User: How can a binder cover greasy side chains while also satisfying the exposed backbone and acidic groups beside them? That is the problem at this site on a response regulator receiver domain-containing protein from Cytobacillus.

Target: MNRDTIMVIHEKSPFQDGLVKLIDLKFGHLFKVIKTETSKLQLYENGCVPKLIILEKVINPKTVEFLIKMRNMGSKLILVTLDASEITELELNLFNAFLVKNMRTSEMLKVMEDLLDYKESYVHPDFGDIFLKKLINA

Starting minibinder: SEERRKFYRLLYEKVMKMGSPNLAHLFINVLEMFLELGEVKDEEDRKLVKEIIKKLKEFLKSS

A model of the two together, with the target as the first chain:
Amino acid sequence: MNRDTIMVIHEKSPFQDGLVKLIDLKFGHLFKVIKTETSKLQLYENGCVPKLIILEKVINPKTVEFLIKMRNMGSKLILVTLDASEITELELNLFNAFLVKNMRTSEMLKVMEDLLDYKESYVHPDFGDIFLKKLINA
Amino acid sequence: SEERRKFYRLLYEKVMKMGSPNLAHLFINVLEMFLELGEVKDEEDRKLVKEIIKKLKEFLKSS
Repeated sequence: MNRDTIMVIHEKSPFQDGLVKLIDLKFGHLFKVIKTETSKLQLYENGCVPKLIILEKVINPKTVEFLIKMRNMGSKLILVTLDASEITELELNLFNAFLVKNMRTSEMLKVMEDLLDYKESYVHPDFGDIFLKKLINA
Repeated sequence: SEERRKFYRLLYEKVMKMGSPNLAHLFINVLEMFLELGEVKDEEDRKLVKEIIKKLKEFLKSS
């Protein structure tokens, strides 16, 4: 049986190790939860199209190319970050959802559930006016 | 406030000029959140925000 996929792109962070476990606990009965690294993304380019892709930062052009491809094929992209001032113009145009790293885990998982079910986007309230100011400059 | 309404109109015009469904969804999400959290208190501001949300949703249905 082929389950739909949730992908976490991970750069060896204790935060993401914990997050992957919690995502697997909540969604693992319906979704295959994959933890991967930017160096291994080529393994997935011609395979499954994840329903969700979660990452903390976009650092290199190869990851950008992968994310653009997956977004065009229907993936919803989630950026988890510490504050809106770090969000780049590229990330604003690419990501569906913007979560703050210190959110309650239950709230983060609820956002993921809503994006899998019916929502097209999410912006955490802490980003507020700063997010809109970045949006006008994008 | 007048400055805030100016800003919302400018952002609306930019989003519609770009024609980006993704940016429209993000803008709607933030505006709806502001209404729910009471961040937009002035009645003139609330009226403008609701109208912008309506127009963005119409754009999304037609695109």

Reply: The binder's first helix lies against target Leu132, Leu135 and Ile136, while its second crosses Phe98, Phe131 and the stretch from Glu120 to Pro125. Residues we discuss numbered above 63 are the target's, and the rest are the binder's. However plausible, all structures and outcomes here are computed, not measured.

User: What does R4Y/L10V/L11M do in the first helix?

Reply: Arg4 forms a salt bridge with target Asp129, Leu10 grazes Ile136, and Leu11 rests on Leu132, Leu135 and Ile136. The predicted loss is large. No reliable binding pose emerges, so contacts cannot explain it.

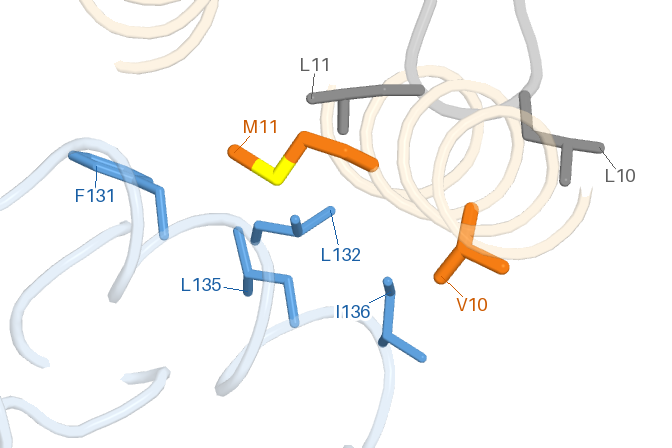
L11M and L10V near target Phe131, Leu132, Leu135 and Ile136, with old side chains gray, new ones orange and target residues blue. In every panel, a dashed line is a polar contact in that particular model; a bond that most other predictions lack is treated as absent in the text.

User: And M33N, in the second helix?

Reply: Met33 leans on target Pro125. The edit ranks far better and sets the baseline, the design that edits build on. Asn33 keeps that contact and hydrogen bonds to the Val123 backbone, probably satisfying a polar group that methionine cannot. Nearby, Asn29 gains a hydrogen bond to Ser121.

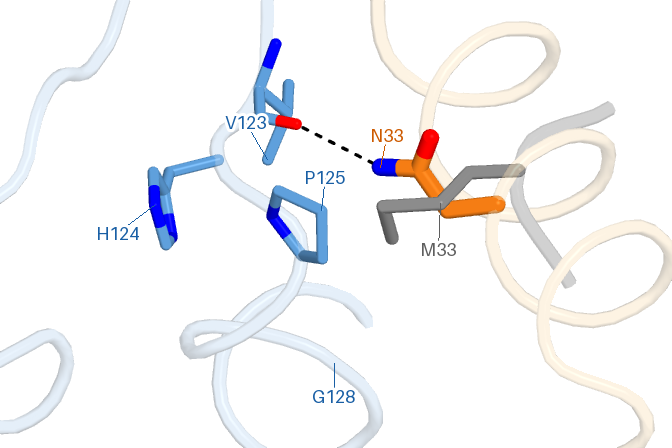
M33N beside target Val123 and Pro125.

User: How about L10W/N33I/F34L?

Reply: Leu10 brushes target Ile136, Asn33 holds the Val123 backbone, and Phe34 covers Gly128, Asp129 and Leu132. This round is strongly disfavored, with no dependable pose. Isoleucine cannot make Asn33's side-chain hydrogen bond, though the other edits may also contribute.

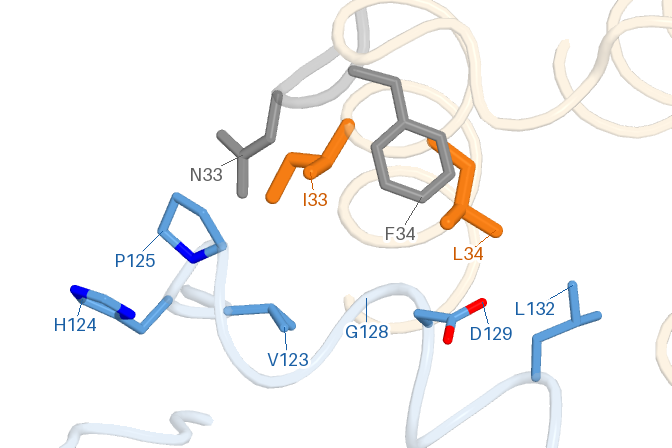
F34L and N33I near target Val123, Pro125, Asp129 and Leu132.

User: What comes of L23I/N29T/K61R?

Reply: Leu23 skims target Leu92, Asn93 and Leu135, while Asn29 bonds to Ser121 and touches Tyr122 and Val123. Lys61, in the third helix, has no stable partner. The set is predicted to be tolerated, without gain, and is not kept. Ile23 settles on Leu135, and Thr29 reproduces asparagine's contacts, which may explain the tie.

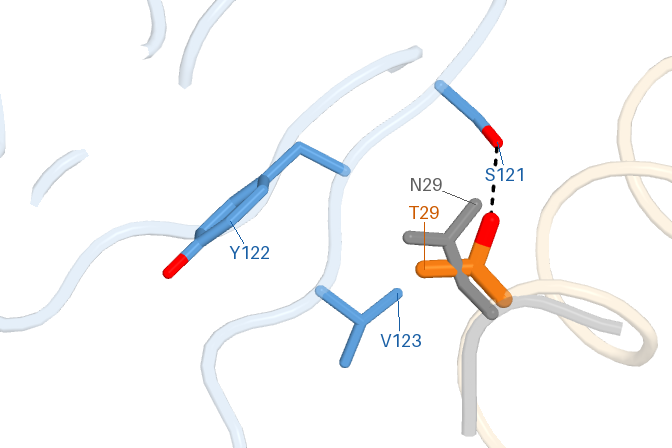
N29T beside target Ser121, Tyr122 and Val123.

User: What about H25R?

Reply: His25 lies against target Glu120 and Ser121, its backbone bonding to the latter. The edit is predicted to be advantageous and joins the baseline. Arg25 touches both residues without that hydrogen bond. Its positive charge may suit Glu120, although no salt bridge is modelled.

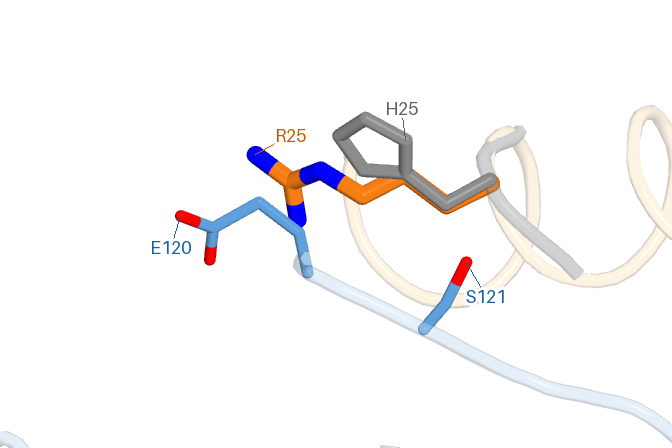
H25R beside target Glu120 and Ser121.

User: And L11A/I28V/F34K?

Reply: Leu11 and Phe34 both reach target Leu132 and its helical neighbors, whereas Ile28 has no lasting contact. The ranking hardly moves, so the baseline stays. Ala11 touches only Ile136, Lys34 forms a salt bridge with Asp129, and binder Tyr8 now covers Leu132. The gains plausibly offset the lost packing.

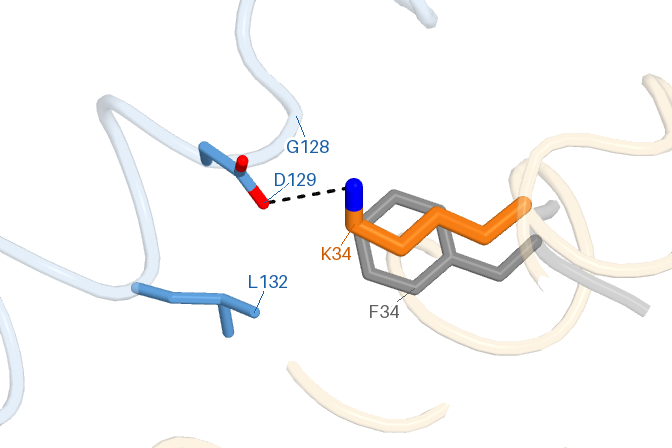
F34K near target Gly128, Asp129 and Leu132.

User: How does P21K/L23I/L26K fare?

Reply: Pro21 has no regular partner, Leu23 makes only glancing contact, and Leu26 nestles against target Phe98, Val123 and Phe131. It ranks worse and is dropped. Ile23 packs more fully, and Lys26 adds hydrogen bonds to the Leu92 and Phe95 backbones, but sits near target Arg71. That repulsion, or the loss of Arg4's salt bridge, may outweigh the additions.

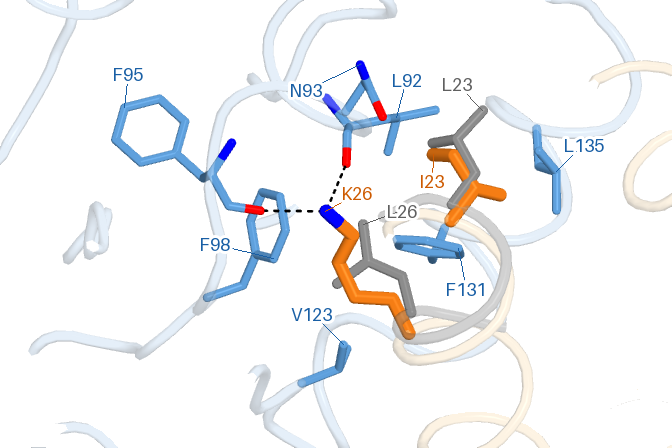
L26K and L23I among target Leu92, Phe95, Phe98 and Leu135.

User: What happens with L11A/N29I/F34K?

Reply: Leu11 and Phe34 still rest on target Leu132, and Asn29 bonds to Ser121. The calculation favors this set, and all three edits enter the baseline. Ile29 lies along Ser121, Tyr122 and Val123, while Ala11 and Lys34 behave as before. Since L11A/I28V/F34K is neutral, the likely difference is Ile29, whose branched hydrocarbon may fit this surface better than an amide.

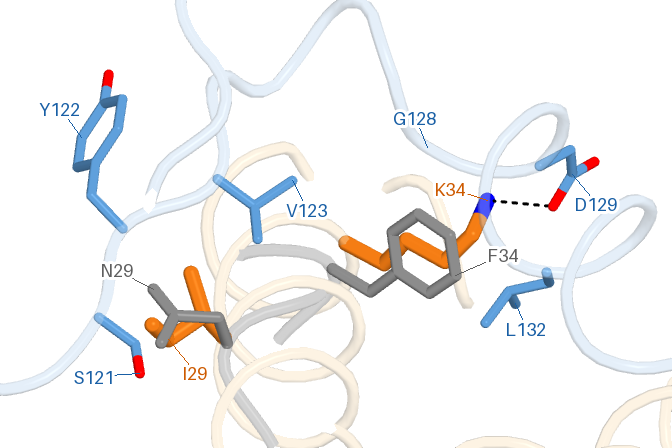
N29I and F34K near target Tyr122, Val123 and Asp129.

User: And K6R?

Reply: Lys6, in the first helix, makes no persistent target contact. The ranking is essentially unchanged, and the edit is left out. Arg6 finds no partner either, as might be expected of a like-charged swap outside the interface.

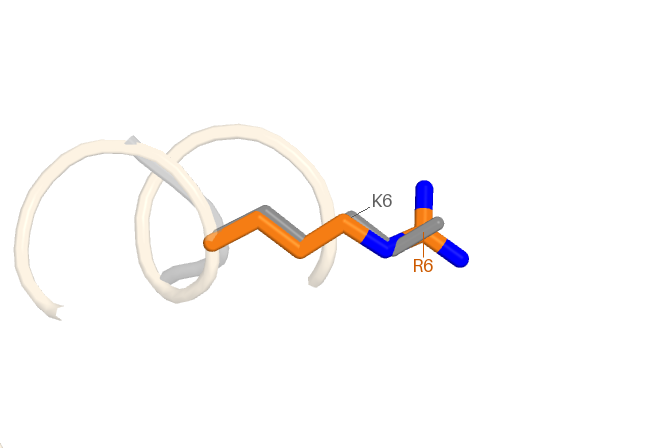
K6R, with no target residue close enough to draw.

User: What does N33L do?

Reply: Asn33 hydrogen bonds to the backbone of target Val123. Replacing it is predicted to be very damaging, so it stays. Leu33 touches Pro125, as methionine does, but cannot make the bond. Because leucine and asparagine are similar in shape, this points to the amide as the valuable feature.

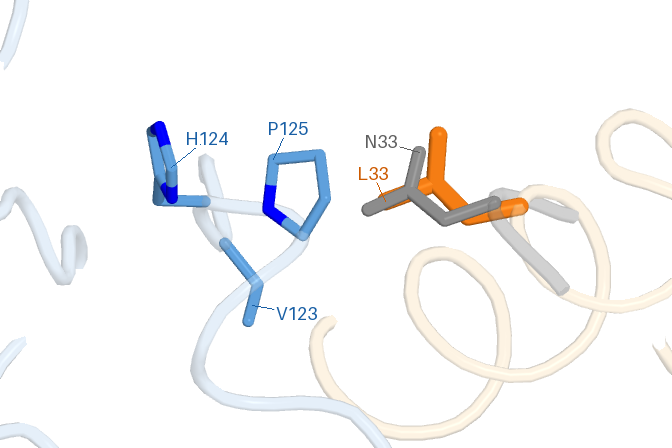
N33L beside target Val123, His124 and Pro125.

User: How about I29N/K34R/L37K?

Reply: Ile29 covers target Ser121 through Val123, Lys34 pairs with Asp129, and Leu37 meets Pro125. The set ranks far worse and is discarded. Asn29 bonds to the Val123 backbone, Arg34 keeps the salt bridge, and Lys37 still reaches Pro125. Lost hydrophobic character at 29 and 37 may matter, but no edit is isolated.

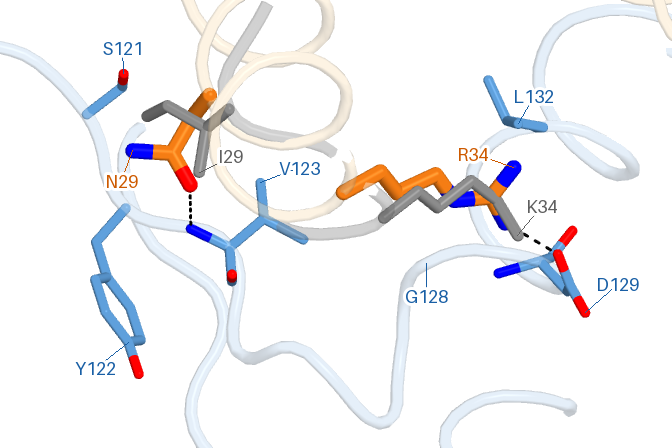
I29N and K34R near target Tyr122, Val123 and Asp129.

User: What about L26W?

Reply: Leu26 sits among target Phe98, Val123 and Phe131. A large predicted loss leaves the baseline as it is. Trp26 additionally reaches Asn96 and Ser121 and bonds to the Leu92 backbone, yet binder Phe7 and Lys14 lose contacts. The bulky ring may shift how the binder sits.

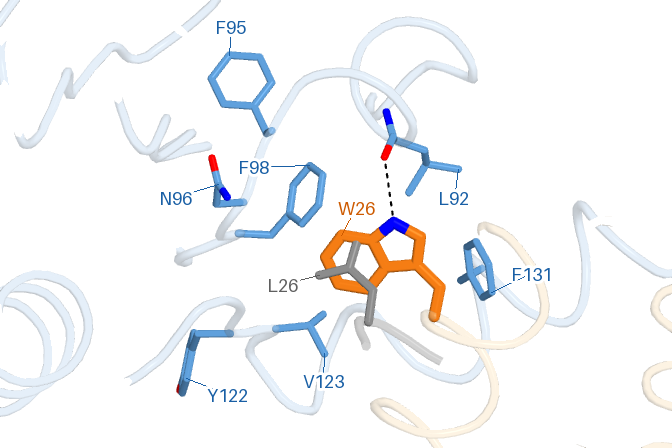
L26W among target Leu92, Asn96, Phe98 and Phe131.

User: And R4K/L23F/F27H?

Reply: Arg4 pairs with target Asp129, Leu23 now rests on Leu92 and Leu135, and Phe27 on Leu132. The calculation strongly disfavors the set, which is dropped. Phe23 finds packing, but Lys4 loses the salt bridge, His27 scarcely reaches Leu132, and binder Glu39 approaches the like-charged Asp129. Both poorer charge pairing and thinner hydrophobic cover could contribute.

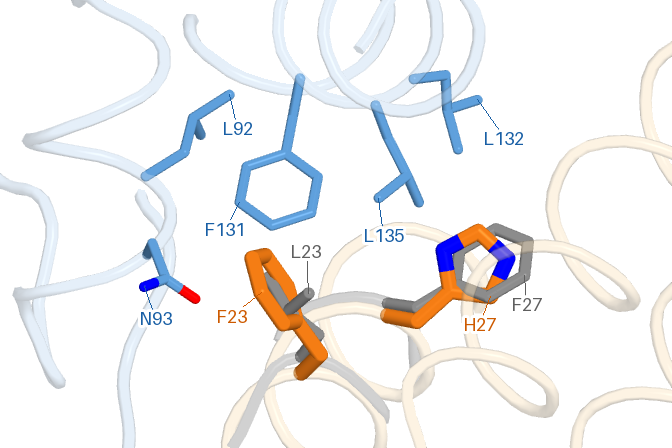
L23F and F27H near target Leu92, Phe131, Leu132 and Leu135.

User: How does L26Y do?

Reply: The starting point is again Leu26 against target Phe98, Val123 and Phe131. Tyrosine ranks far worse and is not kept. It spreads onto Leu92, Asn96 and Ser121 and bonds to the Phe95 backbone, but binder Val30 loses Val123 and Phe131. As with tryptophan, a large ring seems to gain contacts at other residues' expense.

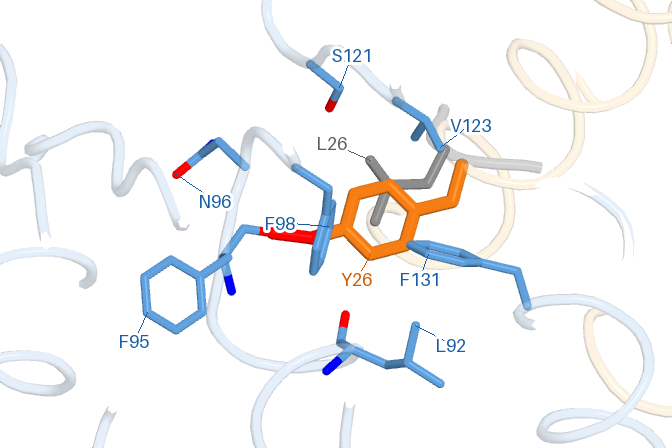
L26Y among target Phe95, Phe98, Val123 and Phe131.

User: What comes of V15A/L23I/L26K?

Reply: Val15 and Leu23 share target Leu135, Leu23 also meets Leu92, and Leu26 occupies the Phe98 patch. This round brings a predicted gain and becomes the baseline. Ala15 eases off Leu135, Ile23 adds Asn93, and binder Ser20 bonds to Asn93. Lys26 keeps leucine's packing while bonding to the Leu92 and Phe95 backbones, a role suited to a slender chain with a polar tip.

Unlike in P21K/L23I/L26K, no close approach to Arg71 appears and Arg4's salt bridge survives. That may explain the reversal, but both the accompanying edit and the baseline differ.

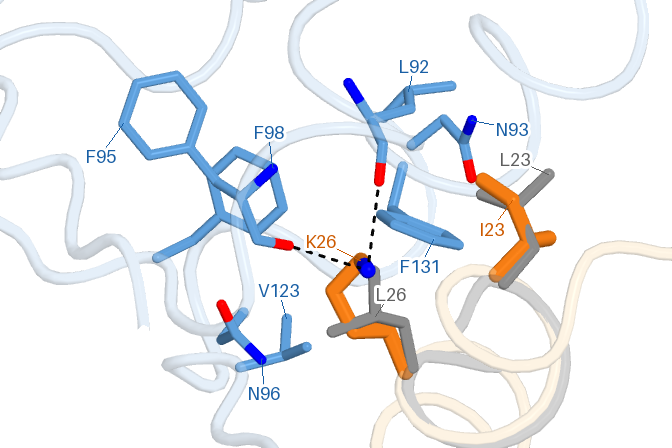
L26K and L23I among target Leu92, Asn93, Phe95 and Phe98.

User: And R4A?

Reply: Arg4 makes its salt bridge to target Asp129. The edit is predicted to be damaging, so arginine remains. Ala4 has no stable contact, and Phe7 slips off Asp129 and Lys34 off Gly128, suggesting that the charge pair helps seat this region.

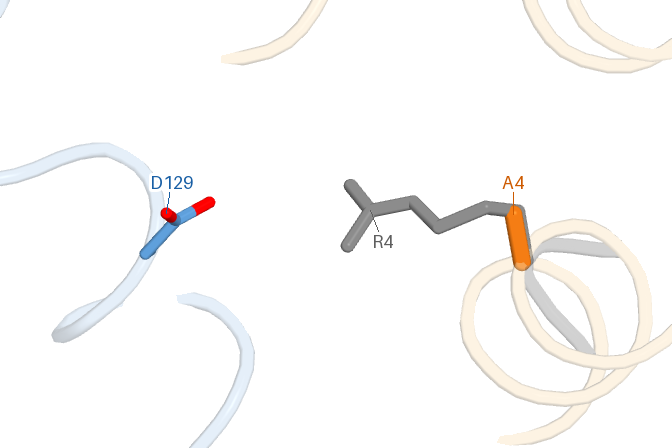
R4A beside target Asp129.

User: What about L10E/K34R/L37A?

Reply: Leu10 rests on target Ile136, Lys34 on Gly128 and Asp129, and Leu37 on Pro125. This ranks worse and is set aside. Glu10 still touches Ile136 and Arg34 pairs with Asp129, but Ala37 loses Pro125 and Arg4's salt bridge disappears. Uncovering the proline, or competition between the arginines, could be responsible.

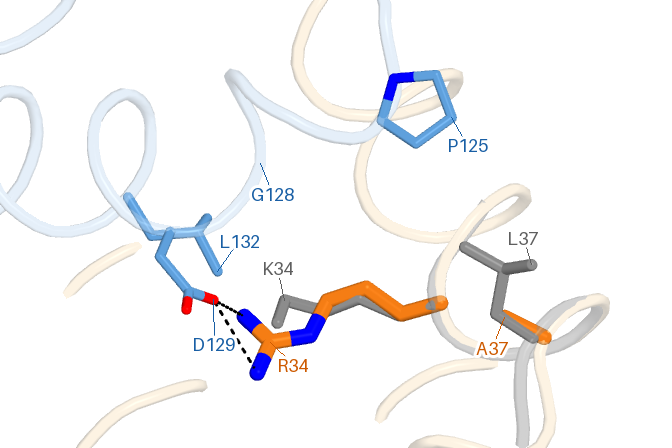
K34R and L37A near target Pro125, Asp129 and Leu132.

User: Which design ranks best overall?

Reply: The one carrying L11A/V15A/L23I/H25R/L26K/N29I/M33N/F34K. It ranks far better than the start, with a confidently predicted interface.

Final design: SEERRKFYRLAYEKAMKMGSPNIARKFIIVLENKLELGEVKDEEDRKLVKEIIKKLKEFLKSS

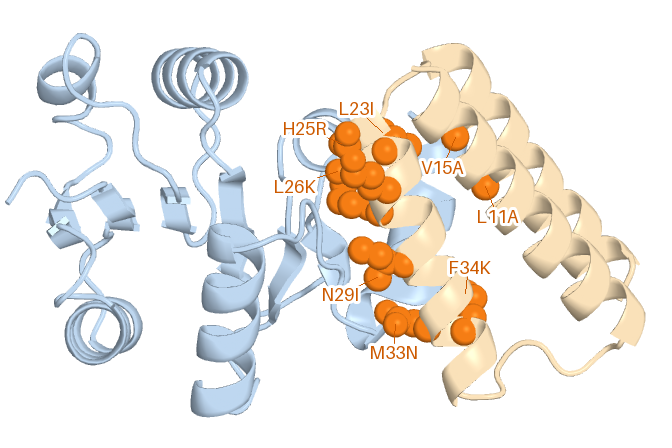
The final complex, with the target pale blue, the binder pale orange and side chains that differ from the start as orange spheres.

User: So what does this target want from a binder?

Reply: The predictions favor hydrophobic cover with precisely placed polar groups. Single edits support Asn33 for the Val123 backbone, Arg4 for Asp129 and Arg25 beside Glu120. Combined edits support a branched hydrophobic residue at 29 against Tyr122 and Val123 and, depending on context, Ile23 with Lys26 near Leu92. They also accommodate Lys34 beside Asp129 and alanine at 11 and 15. Binder Phe7, Tyr8, Phe27 and Val30 cover the greasy helix around Leu132, and Leu37 covers Pro125.

The predictions disfavor a nonpolar residue at 33, large aromatic rings at 26 and removing Arg4. An added hydrogen bond is not enough by itself, so avoid gaining one at the cost of existing packing or charge pairs.